# An antibody Fv against a bacterial GIY-YIG nuclease family protein

A tryptophan on a β-strand was the landmark of this site, with a tyrosine two positions along, a lysine-rich helix nearby and a charged loop just ahead of the strand. The target was a bacterial GIY-YIG nuclease family protein, possibly a single domain of it, and the binder was an antibody Fv. Every structure described here, and every effect on binding, is a computed prediction and not a measurement.

Target sequence: MPHSESKIKTDIKAYVRKEAGPYKSWYIGVTNDPERRLFVEHGVQKENGWWIYRGATSAAVARKVEEHFINLGMDGAPGGGDEKSDVVYAYKKTSRTKP

Starting design: VH: QVQLVQSGAEVKKPGSSVKVSCRASGGTFNSFRISWVRQAPGQGLEWMGGIYPSSGTTHYAQKFQGRVTITADASTSTAYMELSSLRSEDTAVYYCARLPDLTGGWRDLGDDVFFYWGQGTLVTVSS VL: AIRMTQSPSSVSASVGDRVTITCRASQSILIFLAWYQQKPGKAPKLLIYSADSLQSGVPSRFSGSGSGTDFTLTISSLQPEDFATYYCQQYYSDPLTFGPGTKVDIK

Residues are numbered sequentially along each chain, without an antibody numbering scheme.

In the starting model, CDR-H3 ran alongside the target strand carrying Trp51 and Tyr53, meeting it through heavy-chain Trp106, Arg107 and Asp108. CDR-H2 addressed the target's loop residue Glu47, where heavy-chain Tyr52 packed and Ser54 and Ser55 formed hydrogen bonds. The light chain lay over the target helix from Lys7 to Lys18. A script chose the substitutions, and each variant was compared with the parent sequence, meaning the best design up to that point.

## Heavy-chain Gly104→Glu

Gly104→Glu was predicted to be severely damaging. This CDR-H3 glycine only grazed the target's Lys46, Glu47 and Trp51, and glutamate did no more, while light-chain Ile31 lost its packing against target Asp11. Those small changes hardly explained so large a penalty. The new carboxylate may have been repelled by Glu47 without finding a compensating partner in Lys46.

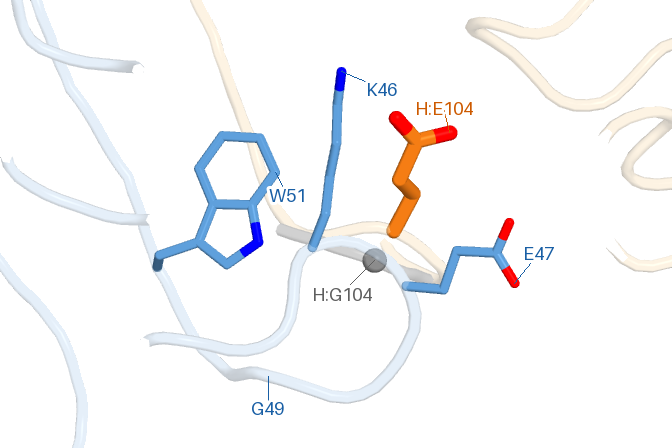
Heavy-chain Gly104→Glu, with the old residue in gray, the new side chain in orange and the target's Lys46, Glu47, Gly49 and Trp51 in blue. Throughout, dashed lines are the polar contacts of just the one model drawn; the discussion ignores those that don't recur across predictions.

## Heavy-chain Arg107→Ile

The Arg107→Ile variant came out behind in the prediction. In CDR-H3, the arginine had formed a salt bridge with target Glu35, packed against Trp51 and Tyr53, and made a backbone hydrogen bond to Arg54, although it also sat close to the like charge of Lys46. Isoleucine kept only the aromatic packing. Neither relief from that repulsion nor a new contact between light-chain Phe32 and target Tyr15 appeared to repay the lost polar interactions.

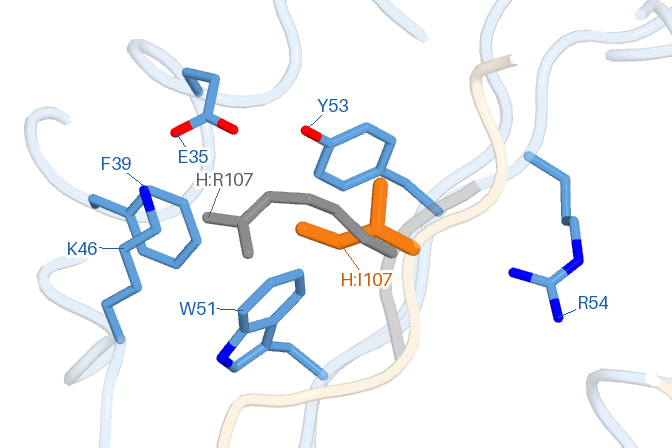
Heavy-chain Arg107→Ile among the target's Glu35, Phe39, Lys46, Trp51, Tyr53 and Arg54.

## Heavy-chain Trp106→Lys

Trp106→Lys was computed to be strongly unfavorable. The CDR-H3 tryptophan had bridged the target's helix and strand, packing against Asp11, Tyr15, Ile52 and Arg54 while its backbone paired with those of Trp51 and Tyr53 and hydrogen-bonded to Arg54. With lysine, the complex could not be modelled reliably. A narrow, flexible, charged side chain probably could not replace the broad indole ring that held this stretch of backbone against the strand.

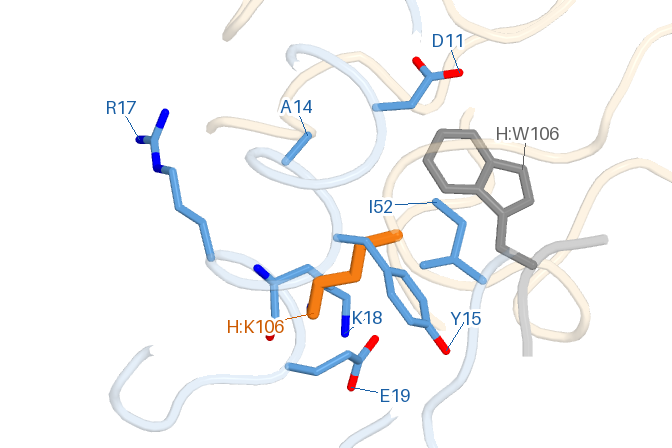
Heavy-chain Trp106→Lys laid onto the parent's pose, with the target's Asp11, Ala14, Tyr15, Lys18 and Ile52 among the residues drawn.

## Heavy-chain Arg107→Asp

Reversing the charge with Arg107→Asp was predicted to be deleterious. Aspartate retained the packing on target Trp51 and Tyr53 and the backbone hydrogen bond to Arg54, but gave up the salt bridge with Glu35. Both isoleucine and aspartate had therefore preserved the aromatic contacts and still lost ground. Their shared loss of the Glu35 pairing suggested that arginine's long reach and positive charge were what suited this position.

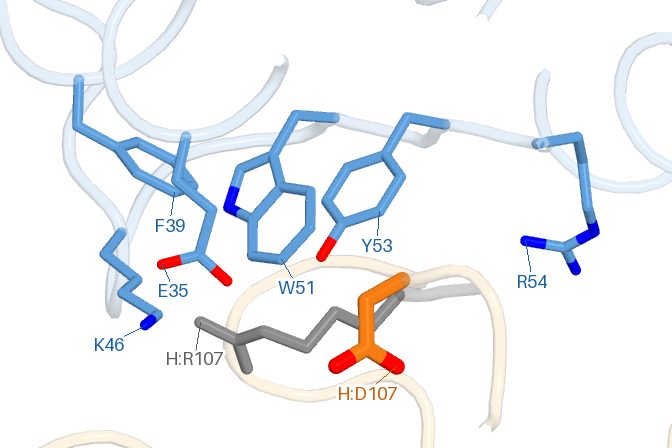
Heavy-chain Arg107→Asp beside the target's Glu35, Lys46, Trp51, Tyr53 and Arg54.

## Light-chain Tyr92→Asp

With Tyr92→Asp, the design fell far behind in the prediction. This CDR-L3 tyrosine had packed against target Lys18 and made a backbone hydrogen bond to it, whereas the aspartate variant yielded no dependable binding pose. An acid might seem a natural partner for lysine, but much of a lysine side chain is hydrocarbon. The ring probably supplied a surface for that stem, and may also have supported the neighboring binder loops.

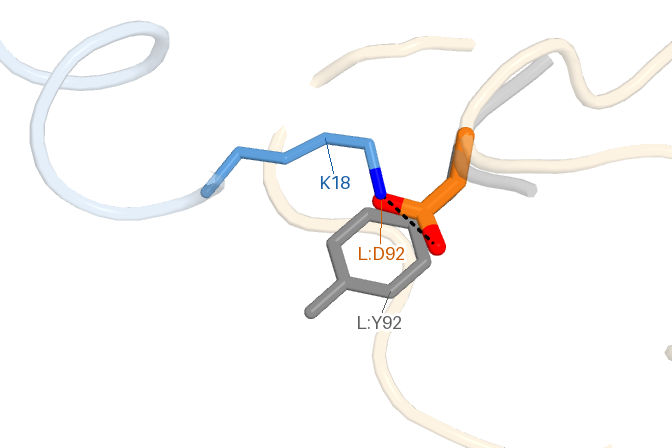
Heavy outlines aside, the close-up shows light-chain Tyr92→Asp next to the target's Lys18.

## Heavy-chain Gly104→Pro

Gly104→Pro was computed to be unfavorable. Proline turned the glycine's glancing approach into definite packing against target Lys46 and Glu47, yet the added contact brought no net benefit. Proline restricts backbone angles and has no amide hydrogen to donate, and either property could have been costly just ahead of the strand-pairing segment of CDR-H3.

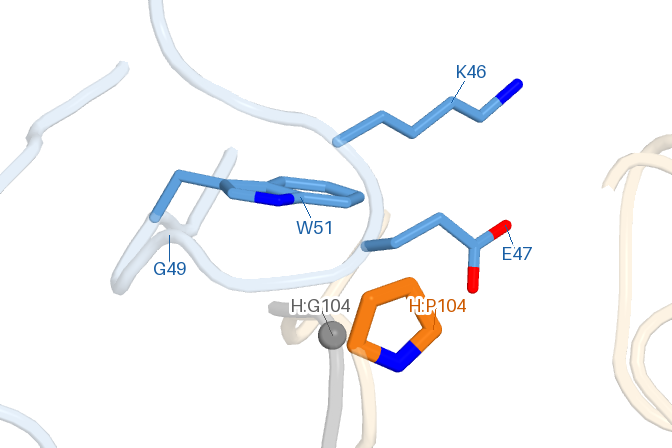
Heavy-chain Gly104→Pro with the target's Lys46, Glu47, Gly49 and Trp51.

## Heavy-chain Ser55→Val

In CDR-H2, Ser55→Val was predicted to be damaging. The serine had hydrogen-bonded to target Glu47, while valine made no persistent contact with the target. A branched, nonpolar side chain has nothing to offer a carboxylate, so it was plausibly a poor member of the polar group surrounding this glutamate.

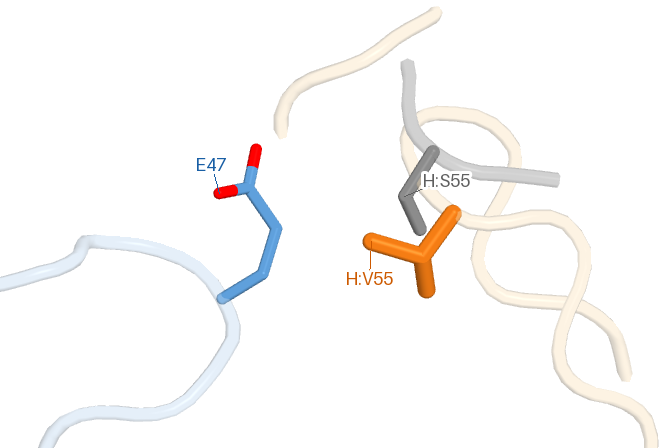
Heavy-chain Ser55→Val near the target's Glu47.

## Heavy-chain Ser31→Asp

Ser31→Asp was predicted to be advantageous, and the variant became the parent sequence. The CDR-H1 serine had made no lasting target contact, and aspartate came just within reach of target Lys46. With so light a touch, the likeliest explanation was electrostatic attraction, which can act before two side chains pack closely. An acid at the edge of the interface could also remain largely hydrated.

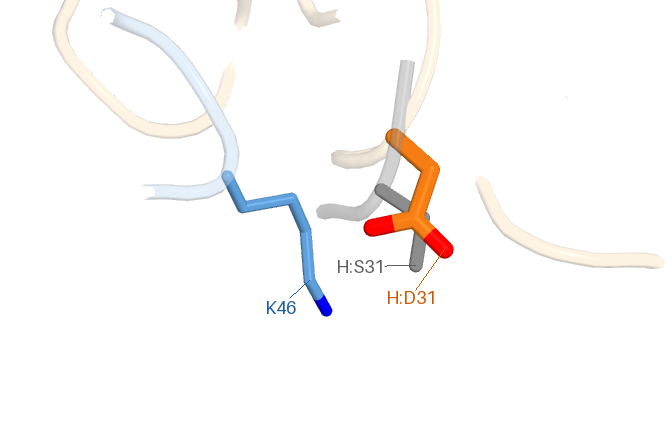
Heavy-chain Ser31→Asp near the target's Lys46.

## Heavy-chain Val113→Tyr

On the new parent, Val113→Tyr was computed to be highly unfavorable. The valine, late in CDR-H3, had no regular contact with the target, yet tyrosine left the complex without a credible pose. Target contacts could not account for this. The larger ring may have disturbed the base of the loop or its fit against the light chain.

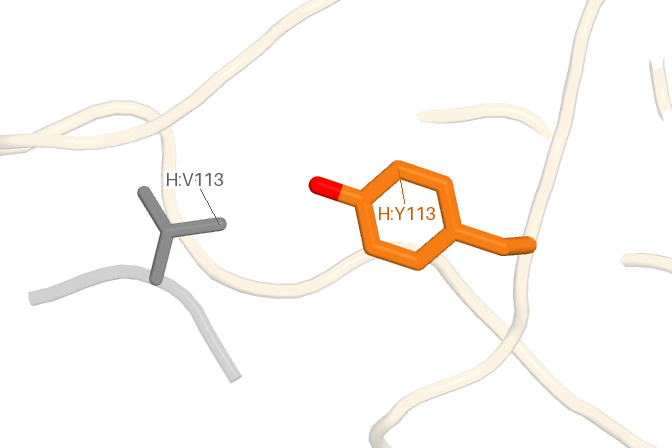
Heavy-chain Val113→Tyr laid onto the parent's pose, with no target residue close enough to be drawn.

## Heavy-chain Gly105→Leu

The Gly105→Leu variant came out far behind in the prediction. This CDR-H3 glycine had skimmed the target's Tyr15, Lys46, Gly49 and Trp51, whereas leucine instead made a backbone hydrogen bond to Arg54. Heavy-chain Trp106 lost its backbone pairing with target Trp51, and heavy-chain Asp108 lost its hydrogen bond to the backbone of target Gly55. The pattern suggested that leucine's bulk had shifted the loop along the strand, trading established bonds for a poorer arrangement.

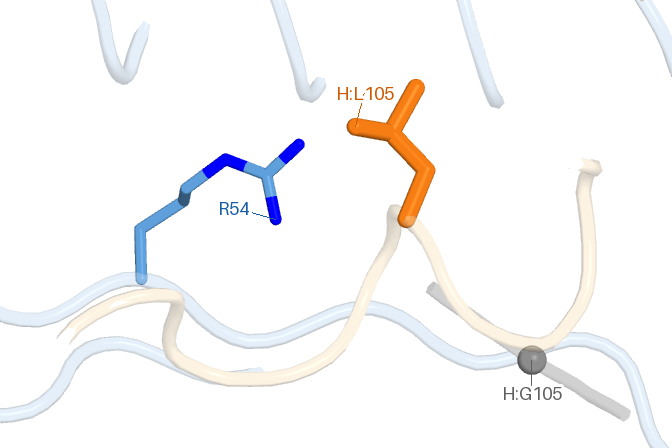
Heavy-chain Gly105→Leu, with the parent laid onto the variant's pose and the target's Arg54 drawn.

## Heavy-chain Phe114→Leu

Phe114→Leu was predicted to be neutral, and the parent sequence stayed as it was. Neither residue engaged the target consistently from this position near the end of CDR-H3. Leucine presumably kept enough hydrophobic bulk to fill the same role within the Fv.

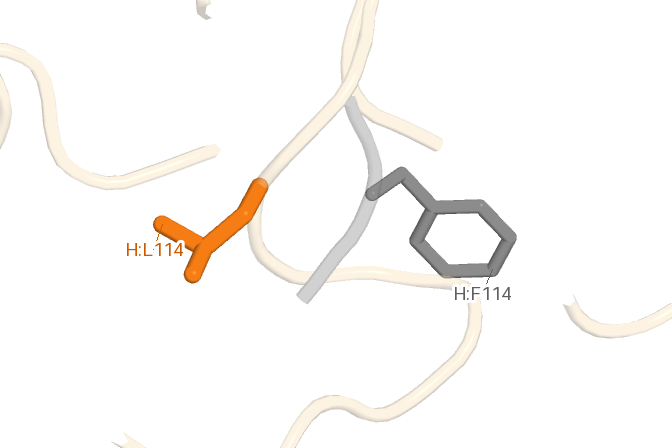
Heavy-chain Phe114→Leu, with the parent laid onto the variant's pose and no target residue near enough to appear.

## Light-chain Tyr49→Asn

Tyr49→Asn came out ahead in the prediction and was carried forward alongside heavy-chain Asp31. The framework tyrosine had only brushed target His3, and asparagine had no stable target contact.

The main changes appeared in the heavy chain. Asp31 now packed against target Lys46, Leu109 packed against target Tyr53, and Asp108 bonded to target Gly55 through its backbone instead of its side chain. In exchange, Asp108 stopped packing on Tyr53, and Arg107 lost its backbone hydrogen bond to target Arg54. Removing the ring may have let CDR-H3 settle differently, although these mixed changes did not single out a cause.

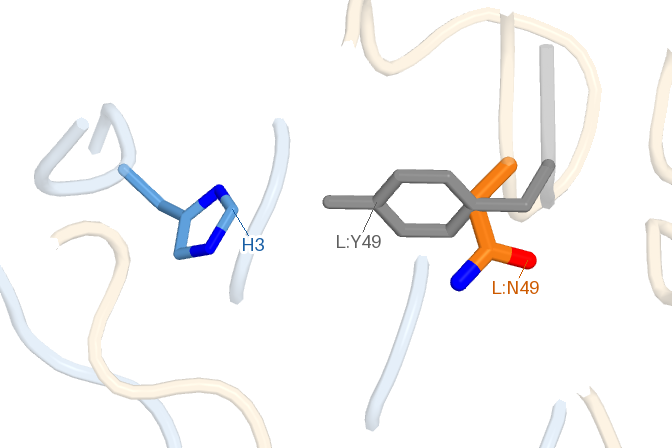
Light-chain Tyr49→Asn near the target's His3.

## Heavy-chain Val113→Tyr with light-chain Asn49

Applied to the updated parent, Val113→Tyr was again predicted to be severely deleterious. As before, valine made no sustained target contact, and the tyrosine variant could not be placed on the target with confidence. Whatever room light-chain Asn49 had created did not rescue it, which supported the idea of a constraint within the binder.

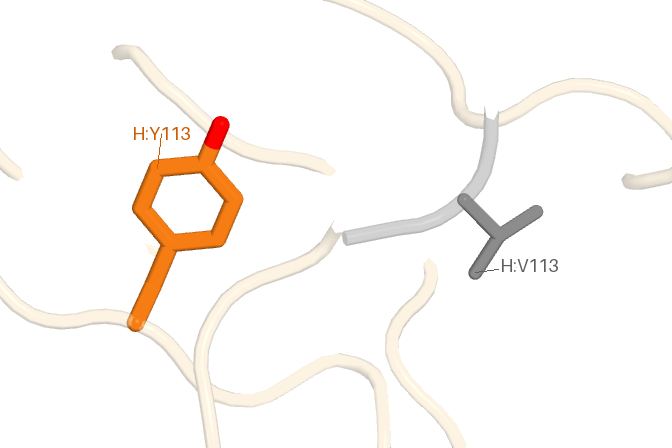
Heavy-chain Val113→Tyr laid onto the updated parent's pose, with no target residue within drawing range.

## Heavy-chain Ser55→Asn

Ser55→Asn was predicted to be tolerated, with no clear gain, and was not retained. Asparagine only grazed target Glu47, where serine had formed a hydrogen bond. Heavy-chain Thr57 also lost its bond to Glu47, but heavy-chain Ser54 gained one. Packing between heavy-chain Asp31 and target Lys46, and between light-chain Asp52 and target Lys7, disappeared too.

Taken with the valine result, this suggested that the particular bond from position 55 was dispensable when the residue stayed polar and a neighbor could serve Glu47.

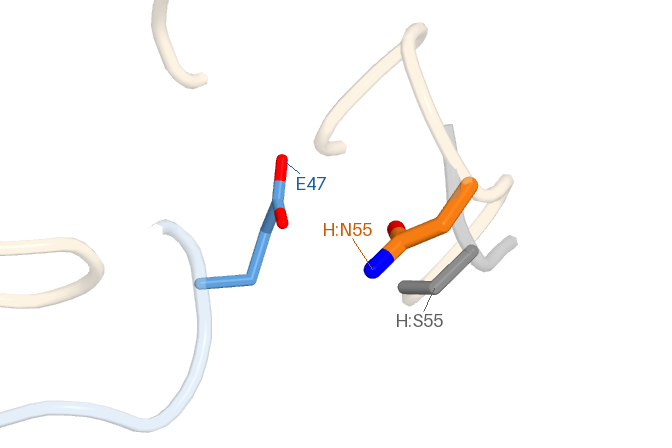
Heavy-chain Ser55→Asn beside the target's Glu47.

## Heavy-chain Gly104→Tyr

The Gly104→Tyr variant came out about level in the prediction, so glycine remained. Tyrosine packed against target Glu47 in place of the glycine's faint contacts. Heavy-chain Asp108 regained its packing on target Tyr53 and returned to a side-chain bond with Gly55, while heavy-chain Asp31 and Leu109 lost their packing on target Lys46 and Tyr53, respectively.

Position 104 could evidently accommodate a large residue, at least in this parent. The earlier penalties therefore seemed more likely to reflect glutamate's charge and proline's backbone constraints than simple crowding.

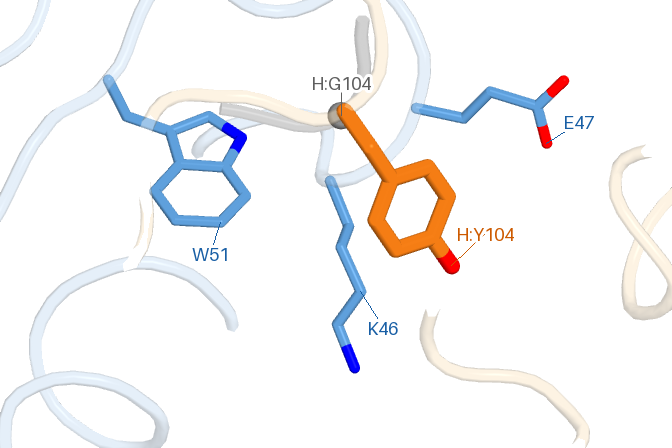
Heavy-chain Gly104→Tyr with the target's Lys46, Glu47 and Trp51.

## Heavy-chain Phe32→Tyr

Phe32→Tyr was predicted to be beneficial, and it joined the parent sequence. Neither ring made a steady target contact from this CDR-H1 position. Heavy-chain Arg107 recovered its backbone hydrogen bond to target Arg54, and heavy-chain Asp108 again packed on Tyr53 and bonded to Gly55 through its side chain instead of its backbone. Heavy-chain Leu109 lost its packing on target Tyr53 and Val87.

The added hydroxyl may have influenced how CDR-H3 was supported. Similar rearrangements had accompanied the neutral Gly104→Tyr, however, so the contacts alone did not explain the gain.

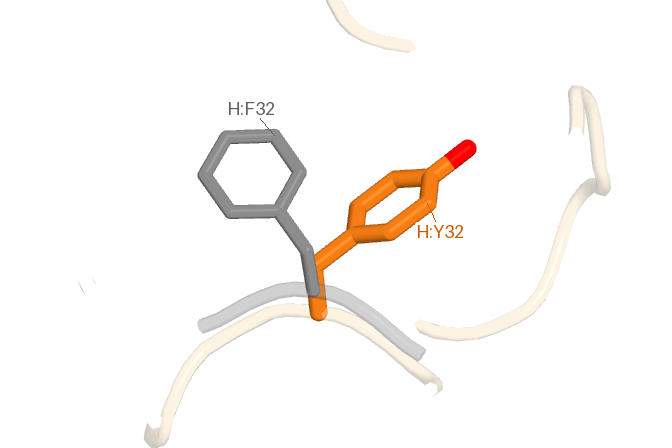
Heavy-chain Phe32→Tyr, with no target residue close enough to be shown.

## The resulting design

The best design combined heavy-chain Ser31→Asp + Phe32→Tyr with light-chain Tyr49→Asn. It came out far ahead of the starting design in the prediction, and its interface was modelled with confidence.

Final design: VH: QVQLVQSGAEVKKPGSSVKVSCRASGGTFNDYRISWVRQAPGQGLEWMGGIYPSSGTTHYAQKFQGRVTITADASTSTAYMELSSLRSEDTAVYYCARLPDLTGGWRDLGDDVFFYWGQGTLVTVSS VL: AIRMTQSPSSVSASVGDRVTITCRASQSILIFLAWYQQKPGKAPKLLINSADSLQSGVPSRFSGSGSGTDFTLTISSLQPEDFATYYCQQYYSDPLTFGPGTKVDIK

Of the substituted residues, only heavy-chain Asp31 engaged the target directly, now through a salt bridge with Lys46. The other substitutions presumably acted through the binder's own structure.

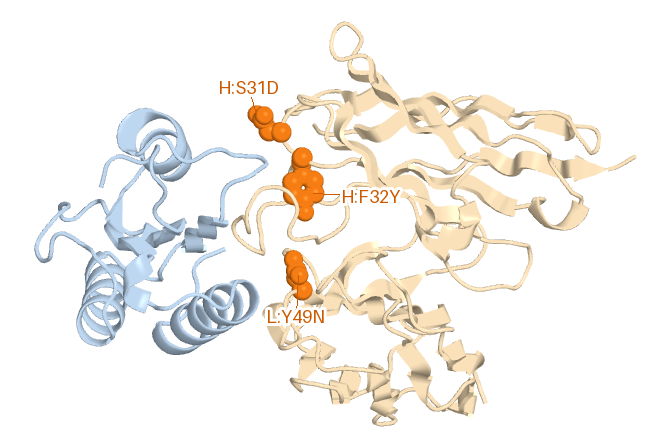
The whole final complex, with the target in pale blue, the binder in pale orange and the side chains that differ from the start as orange spheres.

## What this target wants from a binder

The predictions favored a CDR-H3 that paired backbone to backbone with the target strand at Trp51 and Tyr53. Heavy-chain position 106 suited a broad aromatic between helix and strand, and position 107 a long, positive side chain reaching target Glu35. Glycine was preferred to leucine at heavy-chain 105, while 104 accepted glycine or tyrosine.

Around the target loop, the models favored an acid at heavy-chain 31 for Lys46 and small polar CDR-H2 residues for Glu47. On the helix, they favored light-chain Tyr92 against Lys18. Light-chain Leu30, Ile31 and Phe32 also packed there, and light-chain Asp52 paired with target Lys7, though none of these was varied. Behind the interface, heavy-chain Tyr32 and light-chain Asn49 were preferred.

The predictions argued against lysine at heavy-chain 106, losing the arginine at 107, glutamate or proline at 104, valine at 55 and tyrosine at 113. They also disfavored exchanging the light-chain Tyr92 ring for an acid, even with a target lysine beside it.